The binder covers a largely helical surface of a MarR family transcriptional regulator from Actinomycetota, where a leucine-rich stretch lies among charged side chains and beside a loop. All structures and outcomes here are computed predictions, untested by experiment.

Target sequence: MSLNTENATSEDGPAGPRRGAPSRALNHTERAVWLGFLSTHLKLLRTLDAELVAAERIPMSSFEVLLTLAESAGGRVRMKDIAASLLISRSGLTRIVDDLERQGLVVREKCPTDARGFDAVLTEAGKKAYRRARKVHLTNLRGEFLDKLSDEQLAGLADIWRTLGFDDRSDAC

Starting minibinder, 73 residues: MLFYPYRRMEEVAKYAEKQGLIEELVKTLSSGDAFDKIYEFVKNYGKDFTEKELDVVASMLMSYLTVNYLLKQ

The binder meets the target mainly through its first and fourth helices. Each step edits the working design, the best so far, and only improvements are carried forward.

Is Y4I a gain or a loss for predicted binding?

Seemingly neither. In the binder's first helix, Y4 rests against target S61, I88, G92 and I96 and hydrogen-bonds to R95. Isoleucine gives up G92 and R95 but reaches target L86, while binder D48 gains a hydrogen bond to target S91 and binder E53 meets I88. These changes may cancel out, and Y4 stays.

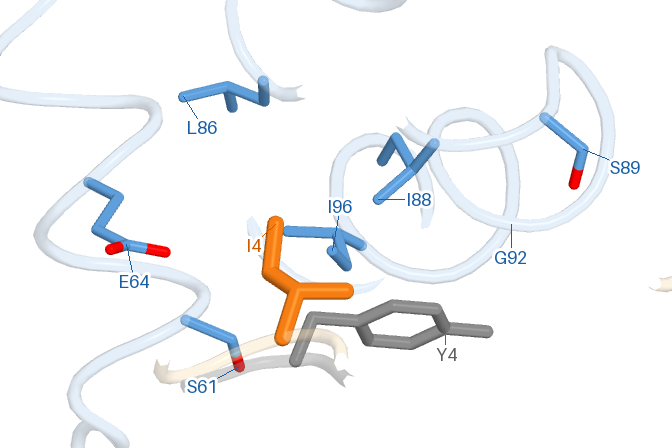
Y4I, with the old side chain gray, the new one orange, and target residues including S61, L86, I88 and I96 blue. In every panel, a dashed line is a polar contact in that particular model; the text goes by what most predictions agree on, which may be fewer bonds.

Does Y6F+E10P+D48A+L71A help or hurt?

It hurts in the prediction, and the binder cannot be placed reliably. Binder Y6 had lain against target L42, L45 and R46, and binder L71 against target L35. Proline may disturb the first helix, and alanine offers L35 less surface, but neither cause is isolated.

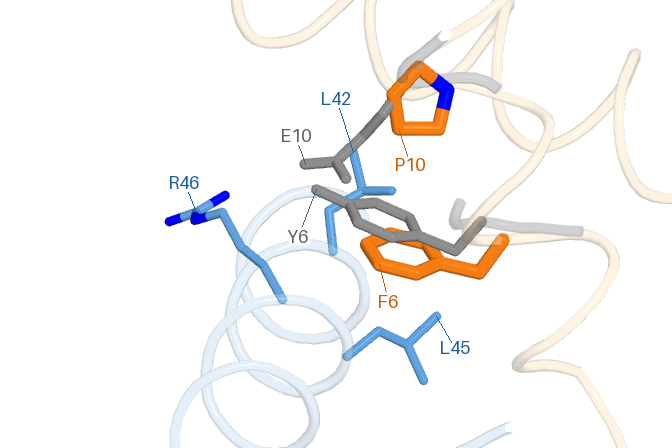
Y6F and E10P beside target L42, L45 and R46.

Is P5H+L71Y expected to enhance binding?

Yes, predicted binding improves, and both edits are kept. Binder P5 only grazed target L87, whereas histidine lies against it and hydrogen-bonds to its backbone, something a proline side chain cannot do. In the fourth helix, tyrosine preserves leucine's contact with target L35. Either edit could supply the gain.

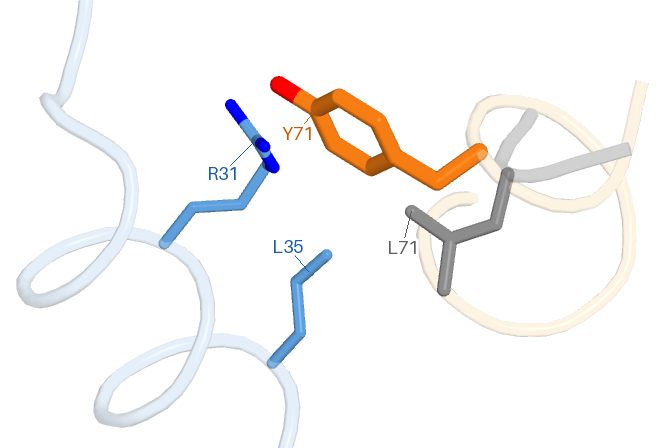
L71Y beside target R31 and L35.

Does Y4W+R7F+Y64E+T66P bring stronger predicted binding than the working design?

No, modelled binding weakens greatly, with no dependable pose. Phenylalanine cannot replace binder R7's salt bridge to target D49, and tryptophan may crowd the site at target I88, G92 and I96. Binder Y64 and T66 made only light contact, but a new charge and a proline could unsettle the fourth helix.

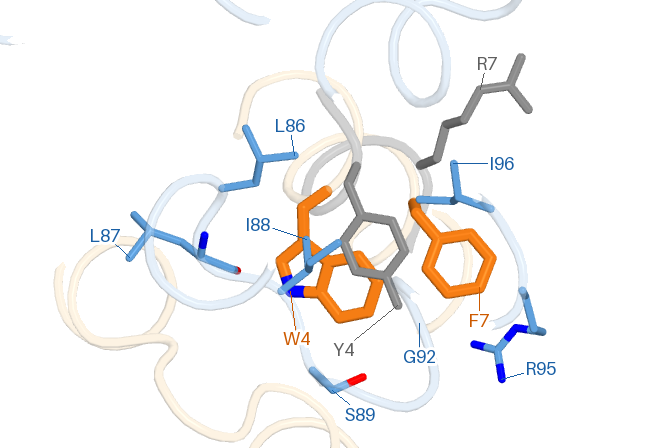
Y4W and R7F, with target I88, G92, R95 and I96.

Would you call R8I a gain or a loss?

A predicted gain, and it joins the working design. Binder R8, in the first helix, sat near target R95, positive charge against positive charge. Isoleucine makes no lasting target contact, so the benefit probably comes from removing repulsion.

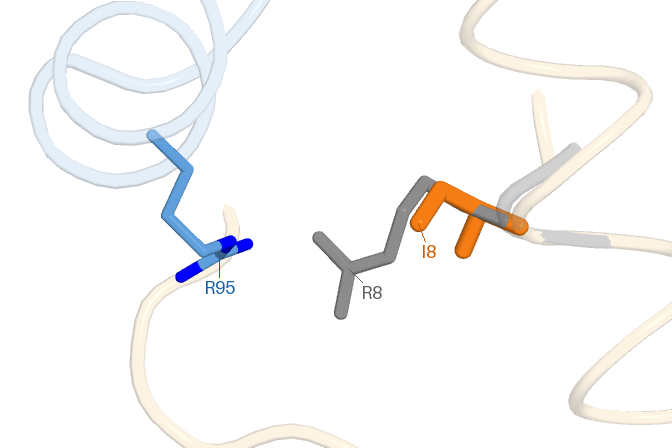
R8I near target R95.

Does M1G+F3E+D48Y+E53D help or hurt?

It hurts badly in the prediction, leaving the pose uncertain. Binder F3 had nestled among target L45, L48, M60 and E64, a greasy site with an acidic edge that should suit glutamate poorly. The other edits alter residues that hydrogen-bonded to target E64, S91 and S89, so the damage may be shared.

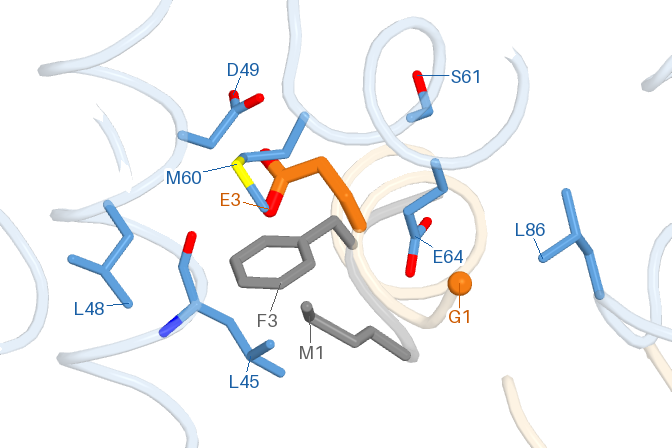
F3E and M1G laid onto the earlier design's pose, with target L45, L48, M60 and E64.

Does L21K+T50N+M60L+L70Y enhance modelled binding?

Yes, it is predicted to, and all four edits are carried forward. The contacts explain little. Binder N50 touches target S89 more lightly than threonine did, binder L60 eases away from target L45, and binder positions 21 and 70 have no steady partner before or after. Binder V67 does gain a hydrophobic contact with target L42, which may contribute.

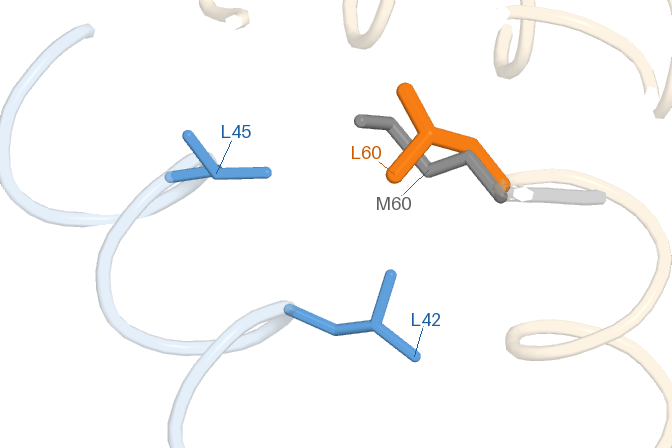
Binder edit M60L beside target L42 and L45.

Is F3M+R7I+E53T+S63V expected to bind more strongly than the working design?

No, computed binding falls steeply, and no trustworthy pose emerges. The edits remove the ring against target L45, L48 and M60, the charge paired with target D49, and the glutamate bonded to target S89. Any of these could matter, while binder S63 had only brushed the target.

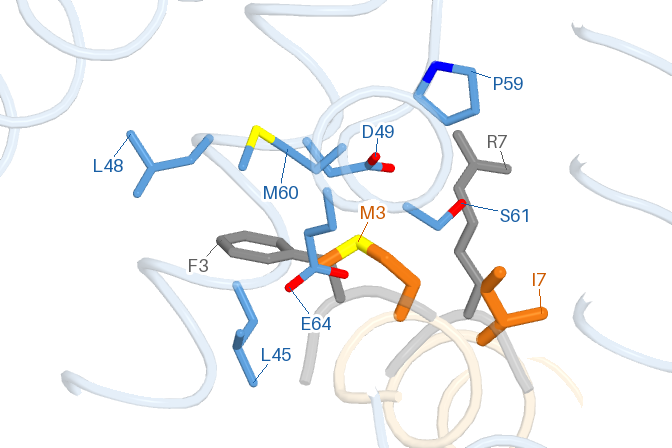
F3M and R7I laid onto the earlier design's pose, with target L45, L48, D49 and M60.

Is E10L+Y71L a gain or a loss, in your view?

Seemingly a loss, going by the prediction. Binder Y71 by now reaches both R31 and L35 on the target, and the shorter leucine holds only L35. Binder position 10 also loses a faint contact with target R46, and perhaps some charge attraction, so position 71 may not be solely responsible.

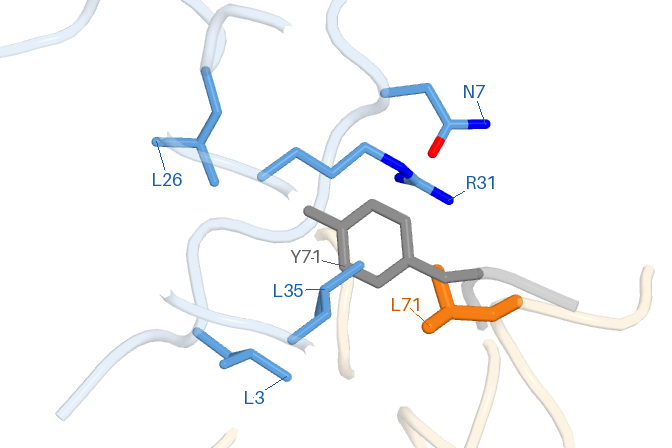
Y71L with target L26, R31 and L35.

Does L29N+K52E+E53S+Y64W help or hurt?

It is predicted to hurt. In the fourth helix, binder E53 lay against target I88 and S89, hydrogen-bonding to the latter's backbone and side chain. Serine bonds to the backbone of target L87 instead, probably a poor trade. The other edited positions show unchanged contacts, though binder Y71 slips off target R31.

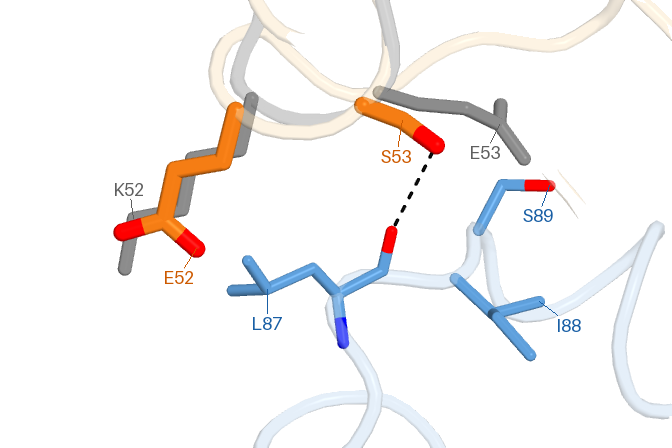
E53S and K52E beside target L87, I88 and S89.

Should M1K+H5L+D48N+E53F be expected to enhance binding?

No, predicted binding drops sharply, and the binder's placement is unresolved. Leucine and phenylalanine cannot make the side-chain hydrogen bonds that binder H5 and E53 offered target L87 and S89, a plausible cause. The effects of changing binder M1, beside target E64, and binder D48, near target S91, cannot be separated out.

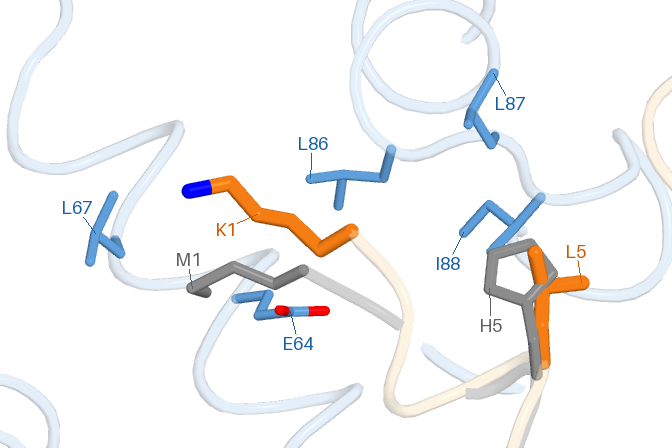
M1K and H5L with target E64, L86, L87 and I88.

Does Y6D+S63W yield stronger computed binding than the working design?

No, it is predicted to be far weaker. Binder D6 gains a salt bridge to target R46 and still meets L45, but loses L42. Binder W63 adds packing on target M1 and L38. The new contacts apparently cannot repay the loss of a ring over the leucines, although tryptophan's bulk may carry its own cost.

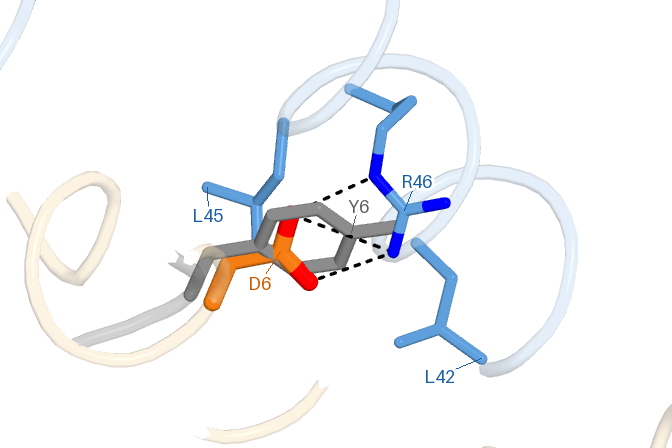
Y6D beside target L42, L45 and R46.

Would L2S+Y6S+K52W+Y71M be a gain or a loss?

A large predicted loss. Serine at binder position 6 retains target L45 but lets go of L42 and R46, and binder H5 stops packing against target L87. The other edited positions keep their partners, which casts suspicion on the missing ring at position 6 without proving the case.

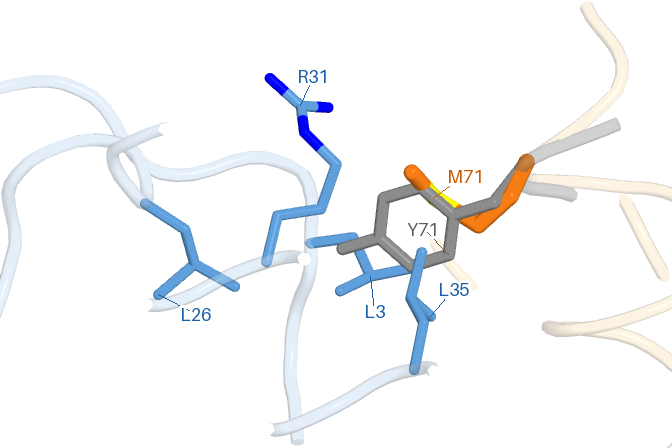
Y71M with target L26, R31 and L35.

Does L2G+Y6F+S30E+S31T help or hurt?

It helps in the prediction, and all four edits are adopted. Binder F6 covers target L42, L45 and R46 as tyrosine did, so the hydroxyl looks dispensable, and the earlier setback involving Y6F probably came from its companion edits. Binder G2 only skims target L45, where leucine had packed, and binder positions 30 and 31 stay off the target. The contacts leave the gain unexplained.

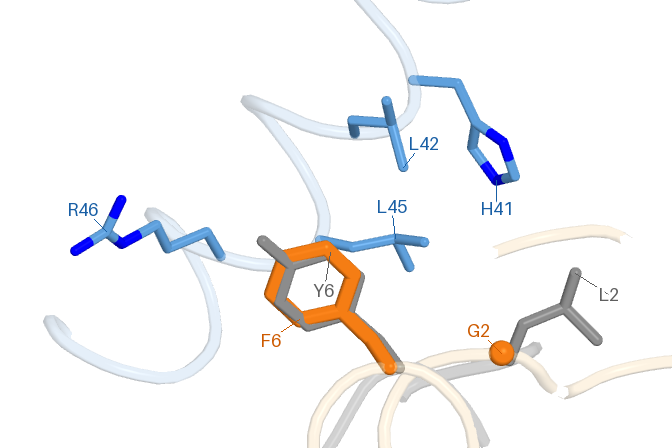
Y6F and L2G beside target H41, L42, L45 and R46.

Does M9P+D48L+N50W+Y71L enhance predicted binding?

No, modelled binding is much reduced, with no credible pose. Proline may distort the first helix, leucine cannot keep binder D48's hydrogen bond to target S91, and tryptophan may crowd target S89. Y71L also removes the side chain that reached target R31.

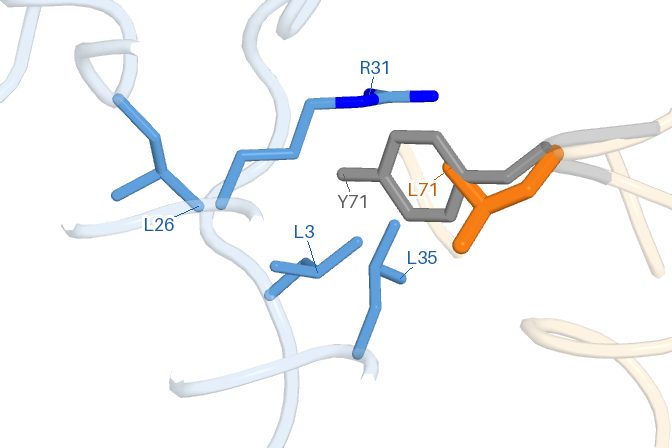
Y71L near target L3, L26, R31 and L35.

Is F3W+F6T+N50Q+Y71F predicted to bind more tightly than the working design?

No, computed binding is far weaker. Binder T6 loses target L42 and scarcely reaches L45 and R46. Binder W3, Q50 and F71 retain their partners, with W3 adding target E64. Elsewhere, binder Y4 loses target S61, and binder E53 loses its packing and backbone bond at target S89. A larger ring at position 3 and a smaller residue at 6 may shift how the binder sits.

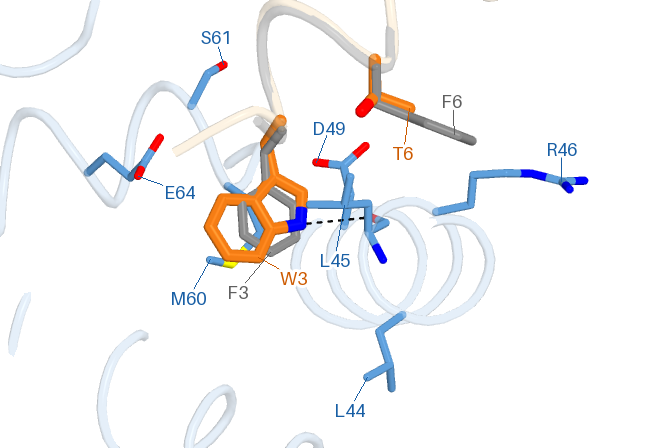
F3W and F6T with target L45, R46, M60 and E64.

Do you read H5M+R7H+D48P+Y64L as a gain or a loss?

A heavy loss, as modelled. Binder M5 meets target I88 in place of the bond to L87, binder H7 forfeits the salt bridge to target D49, and binder P48 drops the hydrogen bond to target S91. Binder L64 remains marginal. A new hydrogen bond from binder Y4 to target R95 seems insufficient to replace those polar links.

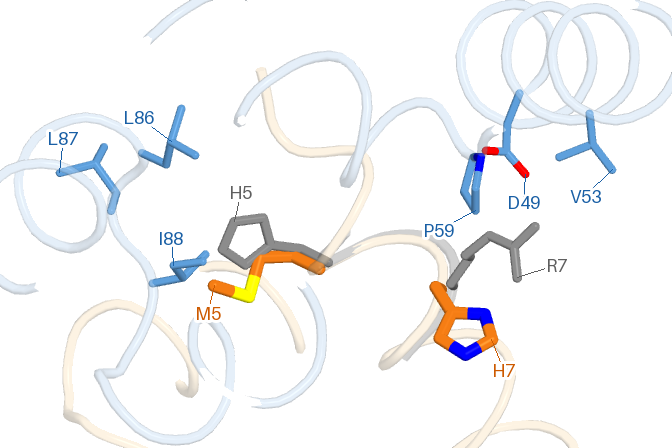
H5M and R7H with target D49, L87 and I88.

Does N44E+K47P help or hurt?

Neither, as predicted binding is about the same, and the working design stands. These positions, in the binder's third helix and the following loop, have no steady target contact before or after. Binder N50 stops packing against target S89, apparently at little cost.

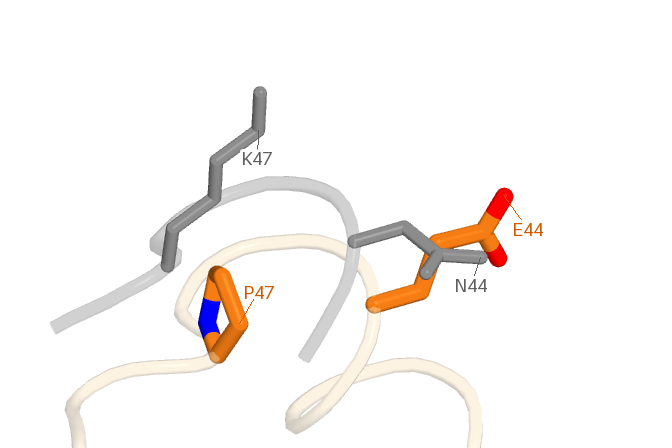
K47P and N44E, with no target residue close enough to be drawn.

Which design comes out best overall?

It is the one combining P5H+L71Y, R8I, L21K+T50N+M60L+L70Y and L2G+Y6F+S30E+S31T. It is predicted to bind far better than the starting design, and its interface is modelled with confidence.

Final sequence: MGFYHFRIMEEVAKYAEKQGKIEELVKTLETGDAFDKIYEFVKNYGKDFNEKELDVVASLLMSYLTVNYYYKQ

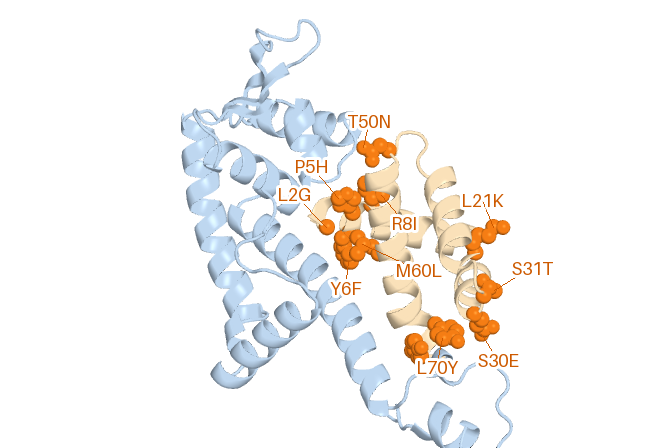
The whole final complex, with the target pale blue, the binder pale orange, and side chains that differ from the start as orange spheres.

What does this target want from a binder?

In the first helix, the predictions favor aromatic rings on the hydrophobic patch: binder F3 against target L45, L48 and M60, and phenylalanine or tyrosine at position 6 across target L42, L45 and R46. Position 4 accepts tyrosine or isoleucine beside target I88 and I96. In the fourth helix, binder S63 and V67 cover target L42, binder K52 rests on target L87, and binder Y71 spans target R31 and L35.

The favored designs also keep polar links from binder H5 to the target L87 backbone, R7 to target D49, D48 to target S91, and E53 to target S89. Most of this evidence comes from combined edits, and the one isolated gain is an uncharged residue at binder position 8, near target R95. The predictions argue against a positive charge there, small polar residues at position 6, prolines within the contacting helices, and giving up those polar links.